Mutations in an antibody Fv designed against CopZ

The target is the copper resistance protein CopZ from Pseudomonadota: MPTFDVRGMTCGHCVKAVTASIHELDPAARVDVDLAGGVVKVESDRPAEAIANAIVEAGYEARPVS

The starting Fv, with its heavy (H:) and light (L:) chains each numbered sequentially, is: VH: EVKLEESGGGLVQPGGSLKLSCAASGFTLSDYFMSWVRQTPDKRLELVAATFSGGDLTYYPDSVKGRFTISRDRAKNTLYLQMSSLKSEDTAMYYCTRSEPHSPAIYAYWGQGTLVTVSA VL: DIVMTQSQKFMSTSVGDRVTVTCKASQNVLNILAWYQQKPGQSPKGLIYSATNRYSGVPDRFIGSGSGTDFTLTISNVQSGDLAEYFCQQDYTEHDTFGAGTKLELK

This is the structural model for those sequences.
């Protein structure tokens, strides 16, 4: 399950934006955001690079952890 | 000076449709997170739609998903809320709000609201 | 969904008093808690964000406190203009939610 370090998320509106961008890529993805840790976990068949790009398109810095 | 002016509210029957407008001045609307927040007659506040800077990304809570659509007109610097399949529980004052992107100080600016009444 | 509970719907006070409005979240929201003021006939206005930070232009007699699940808004030296309804709001989860409000009234 791909995990991403995500910087710049400060509240639930950031969570909304990140989640919406990932669902635009894969509407069936399960997205779990740990706002306290700055970590996003995604259950998806899409490549980690594509998911990271979706998070960047939402306006945040994203780096795969695993 | 930041200004948000809502319009388009009124009386509508259940099952009907209504389109709300929020004219923005003093800033470029597409640079910010914009939202519609409603206040029901018992004073309860709830987010009903949000859109995010830099794209067409949207958020809707389950209570309105599939019935409400938020959109922007960049040329008119205007935010819209298209409401359809209206129910009596949608009766509320509808506020347009601006949130600073990447800031925890959300709902920083509010319009004066426009009243929607859904009644048989 | 996170339920925000403001257990006191009404509070009576006098000009010059100190009052404390409480808000409890059904689960941990860290410090991602805001307070809004709504005067009669007006739209809501931001008072506090991140539990303790005042919005620009908000007098320092409005003091936010708390973290996790238990939060307070303290208004010292209450003015007649502070007689309003106060709402807490969490924005920790994707579905942000508001408390039902606490109305501050004159004795």
């Amino acid at each position: 399950m791909p995990t991403f370090d995500v910087r710049g998320m400060t509240c639930g509106h950031c969570v909304k934006a990140v989640t919406a961008s990932i669902h635009e890529l894969d509407p069936a993805a399960r997205v779990d955001v740990d706002l306290a840790g700055g970590v996003v976990k995604v259950e998806s068949d899409r490549p980690a690079e594509a998911i990271a790009n979706a998070i960047v398109e939402a306006g945040y810095e994203a780096r795969p952890v695993s | 000076e930041v200004k948000l002016e809502e319009s388009g509210g009124g009386l509508v029957q259940p099952g009907g449709s209504l389109k709300l407008s929020c004219a923005a001045s003093g800033f470029t609307l597409s640079d910010y997170f914009m939202s519609w927040v409603r206040q029901t007659p018992d004073k309860r506040l709830e987010l009903v739609a949000a859109t995010f800077s830099g794209g067409d990304l949207t958020y809707y809570p389950d209570s309105v998903k599939g019935r409400f659509t938020i959109s922007r007109d960049r040329a008119k610097n205007t935010l819209y809320l298209q409401m359809s399949s209206l129910k009596s529980e949608d009766t509320a004052m509808y506020y347009c709000t601006r949130s600073e992107p990447h800031s925890p100080a959300i709902y920083a600016y509010w319009g004066q609201g426009t009243l929607v009444t859904v009644s048989a | 969904d996170i339920v925000m509970t403001q257990s006191q719907k009404f509070m009576s006070t006098s000009v010059g008093d100190r009052v404390t409005v409480t808000c409890k979240a059904s689960q941990n929201v860290l410090n991602i808690l805001a307070w809004y003021q709504q005067k009669p006939g007006q739209s809501p206005k931001g008072l506090i964000y991140s539990a303790t930070n005042r919005y620009s232009g908000v007098p320092d007699r409005f003091i936010g406190s708390g973290s996790g699940t238990d939060f307070t808004l303290t208004i010292s030296n209450v003015q007649s203009g502070d007689l309003a309804e106060y709402f807490c709001q969490q924005d920790y989860t994707e579905h942000d939610t508001f408390g039902a409000g606490t109305k501050l009234e004159l004795k």

Every structure described here is a computed model of binder and target, so each binding outcome is a prediction and not a measurement.

Step 1 combines H:Y59D, H:S99A, H:I106N and L:I32V, and is predicted to be very harmful relative to the starting design, which serves as the reference. In the reference, H:Tyr59 packs against target Lys16, H:Ile106 against target His13, and L:Ile32 against target Cys11 and Leu35, while H:Ser99 only grazes His13. The variant cannot be placed reliably on the target. Lost nonpolar packing is a plausible cause, but no single mutation can be blamed.

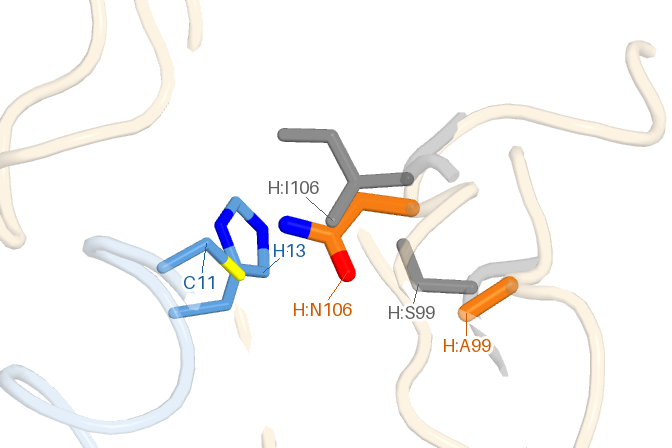
H:I106N and H:S99A laid onto the reference pose near target Cys11 and His13, with old side chains gray, new ones orange and target residues blue. In every panel, a dashed line is a polar contact in that particular model; only those that persist from model to model count as bonds in the text.

Step 2, L:D96S, is predicted to be very harmful. L:Asp96 forms a salt bridge with target Lys16, which a neutral serine cannot do, and the model finds no convincing binding mode for the variant. The lysine appears to need a negative partner here.

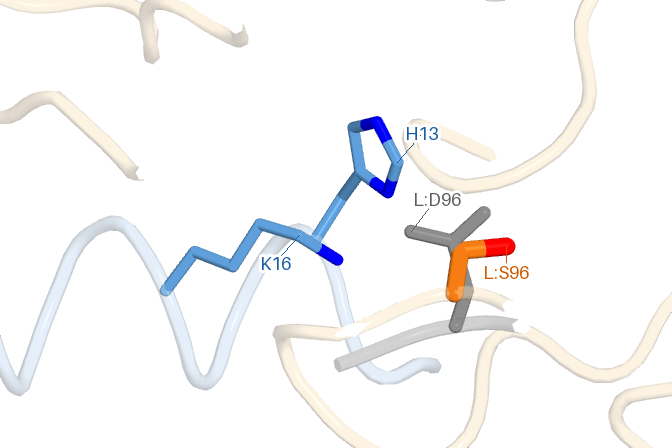
L:D96S laid onto the reference pose, with target His13 and Lys16.

In step 3, L:D91Q is predicted to be harmful. L:Asp91 lies against target Cys11 and Gly12, hydrogen bonds to the backbone of Gly12 and His13 and to the His13 side chain, and pairs with the charge of Lys16. With glutamine, the binder's placement becomes uncertain. Glutamine can still form hydrogen bonds, but it is longer and uncharged, which probably suits this compact network poorly.

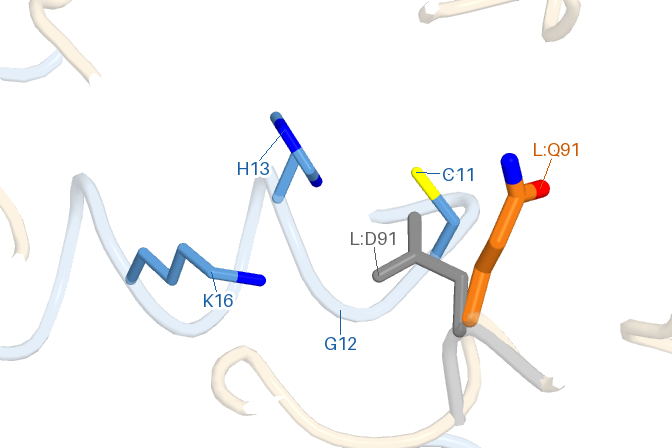
L:D91Q laid onto the reference pose, with target Cys11, Gly12, His13 and Lys16.

Step 4 makes H:Y59Q, a mutation predicted to be very harmful. H:Tyr59 rests against target Lys16, and its replacement leaves no dependable model of the complex. An aromatic ring offers a broad face to a lysine's hydrocarbon stem and charged tip, and a flexible amide is likely a poor substitute.

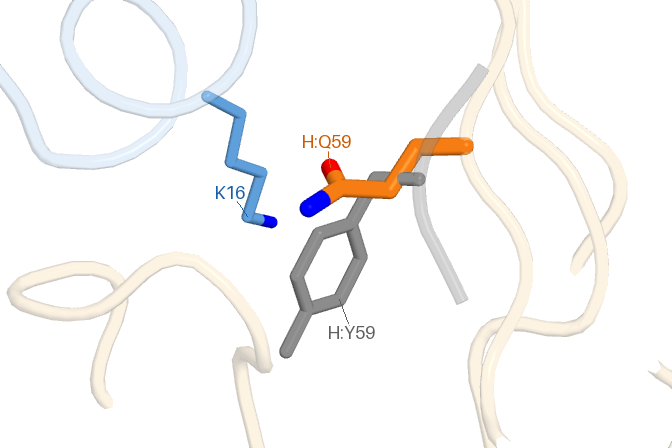
H:Y59Q beside target Lys16.

L:T93N, in step 5, is predicted to be harmless, with essentially no change. Threonine and asparagine both only brush target Gly12 and Lys16, so exchanging these small polar side chains seems to put little at stake. The starting design remains the reference.

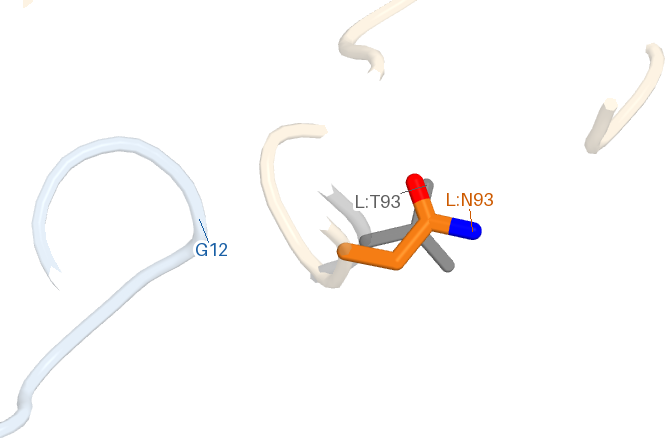
L:T93N beside target Gly12.

Step 6 introduces H:S99F, which is predicted to be helpful. Where serine scarcely reaches target His13, phenylalanine packs against both Cys11 and His13, probably filling unused space. Nearby, the H:Pro101 backbone gains a hydrogen bond to target Thr10, H:Tyr107 gains one to His13, and L:Asp91 now packs against that histidine. In exchange, H:Ile106 loses touch with His13 and L:Ile32 with target Leu35. This variant becomes the reference.

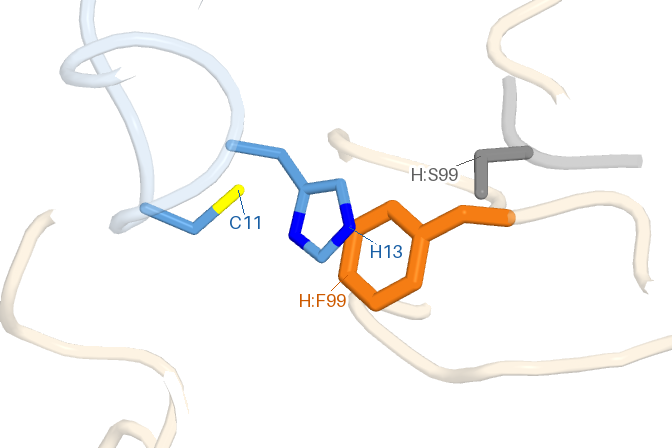
H:S99F with target Cys11 and His13.

Step 7 changes the same position with H:F99N and is predicted to be very harmful. The ring that lies against target Cys11 and His13 is gone, and no clear binding mode emerges. A smaller, polar amide presumably cannot supply the same packing surface, and may be costly to bury.

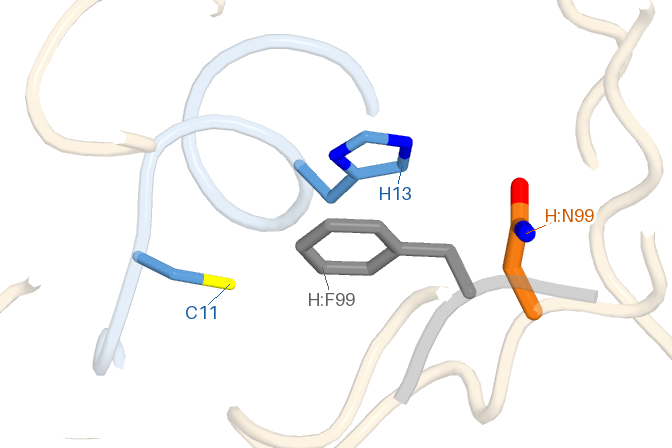
H:F99N with target Cys11 and His13.

In step 8, H:L57M is predicted to be harmful. H:Leu57 sits on a target helix, touching Ala20, Ser21 and Glu24. Methionine keeps Ala20 and Ser21 but loses Glu24, and the hydrogen bond from H:Tyr107 to target His13 also disappears. Both side chains are hydrophobic, so the difference may lie in how branched leucine fits the helix surface.

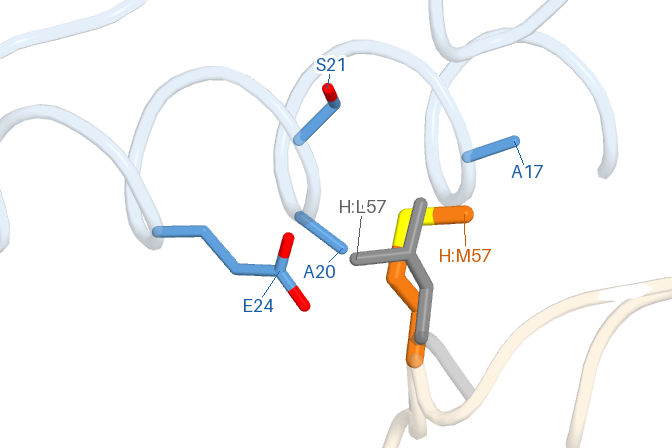
H:L57M with target Ala17, Ala20, Ser21 and Glu24.

Step 9, H:F99V, is predicted to be harmful. Valine still packs against target His13 but no longer reaches Cys11. The hydrogen bonds from H:Pro101 to target Thr10 and from H:Tyr107 to His13 are lost, although L:Ile32 regains target Leu35. The penalty is milder than with asparagine, suggesting that a nonpolar side chain does part of the job and that the size of the ring matters too.

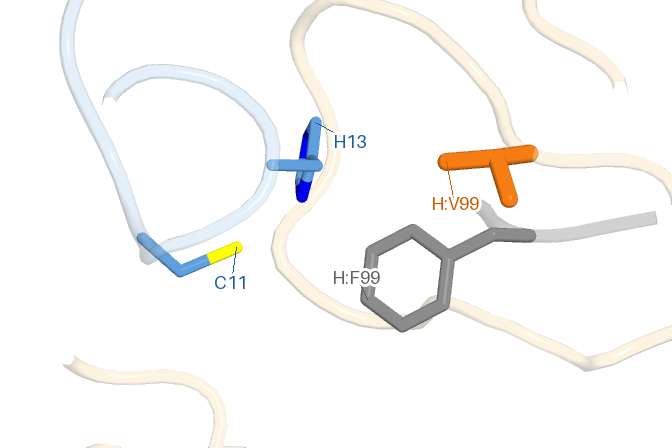
H:F99V with target Cys11 and His13.

The mutation in step 10, H:Y107H, is predicted to be very harmful. In the reference, H:Tyr107 both packs against target His13 and hydrogen bonds to it, whereas the variant has no trustworthy placement. Histidine is aromatic too, but its smaller, more polar ring probably cannot match the reach and surface of tyrosine.

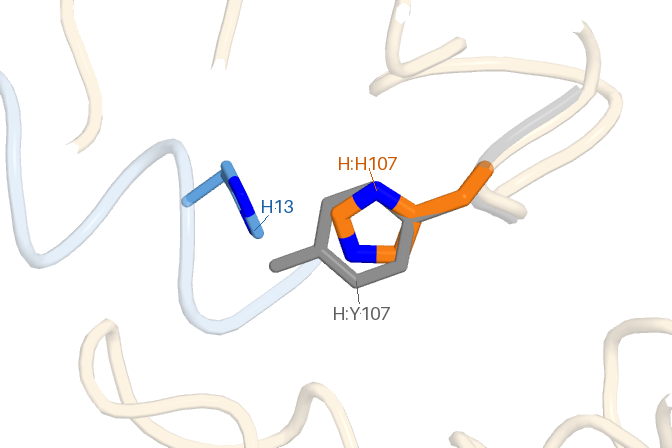
H:Y107H laid onto the reference pose, with target His13.

Step 11 makes H:Y59P and is predicted to be very harmful. The ring beside target Lys16 is removed, and the modeled complex becomes unreliable. Proline may also distort the local backbone, but since glutamine fares badly here as well, losing the tyrosine is the simpler explanation.

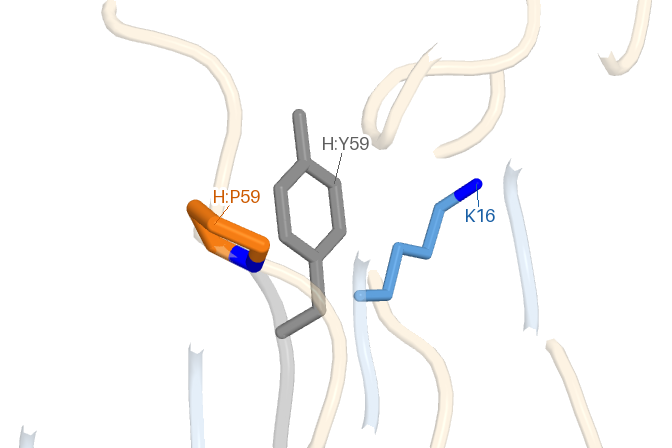
H:Y59P laid onto the reference pose, with target Lys16.

Together, H:L57V, H:F99S, H:P101V and L:E94D in step 12 are predicted to be very harmful. They shorten H:Leu57 on the target helix, remove the H:Phe99 ring, and replace the proline whose backbone bonds to target Thr10. They also shorten L:Glu94, which lies against target Val15, Lys16 and Thr19 and makes a backbone hydrogen bond to Lys16. The variant cannot be positioned with confidence. Undoing step 6 probably contributes, but the share of each mutation is unknown.

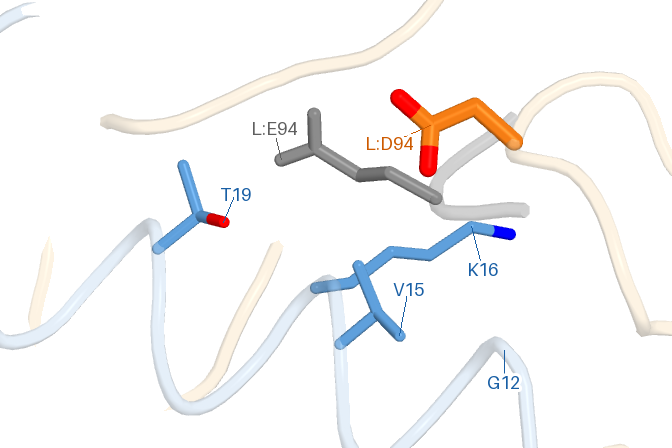
L:E94D with target Gly12, Val15, Lys16 and Thr19.

Step 13 groups H:Y59L, H:P101A, L:D91N and L:D96E, a set predicted to be very harmful. In the reference, H:Tyr59, L:Asp91 and L:Asp96 all engage target Lys16, while the H:Pro101 backbone bonds to target Thr10. No reliable complex results. Changing shape, charge and reach around the lysine all at once may dismantle its pocket, though this step cannot separate the effects.

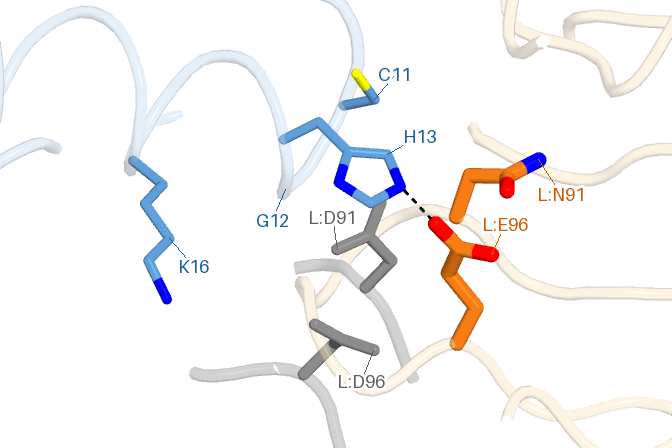
L:D91N and L:D96E with target Cys11, Gly12, His13 and Lys16.

In step 14, H:G55R is predicted to be very helpful. H:Gly55, in the second heavy-chain binding loop, has no lasting contact with the target. Arginine reaches out to form salt bridges with target Glu24 and Glu57, both on helices. Its long, positive side chain suits this acidic patch, and apparently extends the interface without costing existing contacts. The reference now carries both H:S99F and H:G55R.

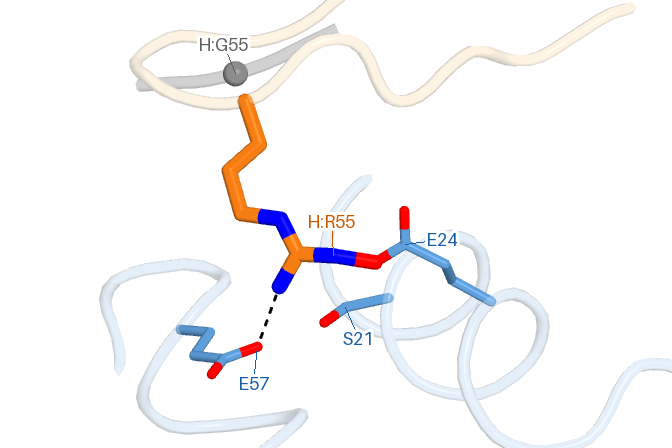
H:G55R with target Ser21, Glu24 and Glu57.

Step 15 makes L:D91N alone, and it is predicted to be very harmful. L:Asp91 is hydrogen bonded to target Gly12 and His13 and forms a salt bridge with Lys16, while the asparagine variant has no well-defined binding mode. Asparagine nearly preserves the shape, but removes the charge and turns a hydrogen bond acceptor into a donor. Taken with the glutamine result, this points to a need for the carboxylate itself.

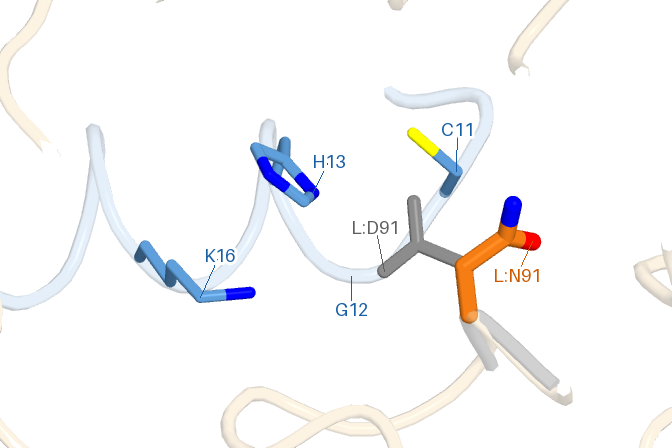
L:D91N with target Cys11, Gly12, His13 and Lys16.

Step 16 combines H:S53G, H:P101S, H:H102P and H:I106G, and is predicted to be helpful. Heavy-chain positions 53 and 106 make no consistent target contact before or after. H:Pro101 and H:His102 both hydrogen bond to target Thr10 in the reference, whereas H:Ser101 only skims Thr10 and Cys11 and H:Pro102 has no regular partner. H:Phe52 gains packing against target Ala20, but H:Ala105 leaves Cys11, H:Tyr107 loses its hydrogen bond to target His13, and L:Asp91 loses its bond to the His13 backbone. These contacts do not explain the gain, and no one mutation can be credited. All four are kept.

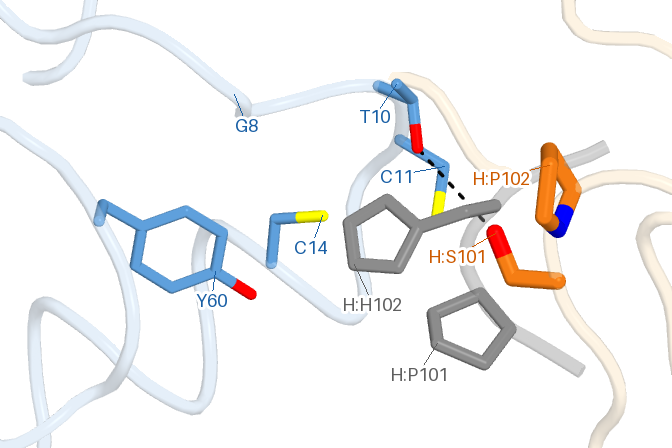
H:P101S and H:H102P with target Gly8, Thr10, Cys11, Cys14 and Tyr60.

The best design overall comes from step 16 and carries H:S53G, H:G55R, H:S99F, H:P101S, H:H102P and H:I106G, with the light chain unchanged. It is predicted to bind far better than the starting design, through a confidently modeled interface. Its sequence is: VH: EVKLEESGGGLVQPGGSLKLSCAASGFTLSDYFMSWVRQTPDKRLELVAATFGGRDLTYYPDSVKGRFTISRDRAKNTLYLQMSSLKSEDTAMYYCTRFESPSPAGYAYWGQGTLVTVSA VL: DIVMTQSQKFMSTSVGDRVTVTCKASQNVLNILAWYQQKPGQSPKGLIYSATNRYSGVPDRFIGSGSGTDFTLTISNVQSGDLAEYFCQQDYTEHDTFGAGTKLELK

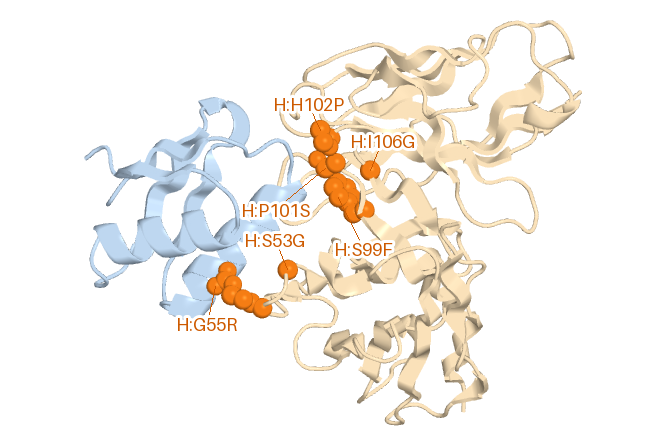
The whole final complex, with the target pale blue, the binder pale orange and the side chains that differ from the start as orange spheres.

The predictions favor a binder that surrounds target His13 and Lys16 with aromatic and acidic side chains. His13 is met by H:Phe33, H:Tyr107 and H:Phe99, whose ring also covers target Cys11 and does better than serine, valine or asparagine. Lys16 is best served by tyrosine at H:59 and aspartate at L:96, while aspartate at L:91 holds target Gly12 and His13. Farther along the helix, the models favor leucine at H:57 against target Ala20, Ser21 and Glu24, and arginine at H:55 to pair with target Glu24 and Glu57. H:Phe52, L:Leu30, L:Ile32, L:Tyr92 and L:Glu94 complete the interface, though these, like H:Phe33, are never varied alone.

The changes to avoid, by the same predictions, are neutralizing L:Asp91 or L:Asp96, putting smaller or more polar residues in place of H:Tyr59, H:Phe99 or H:Tyr107, and exchanging H:Leu57 for methionine. There appears to be more freedom at L:93 and, at least in combination, at H:53, H:101, H:102 and H:106, provided the rings and carboxylates around target His13 and Lys16 stay in place.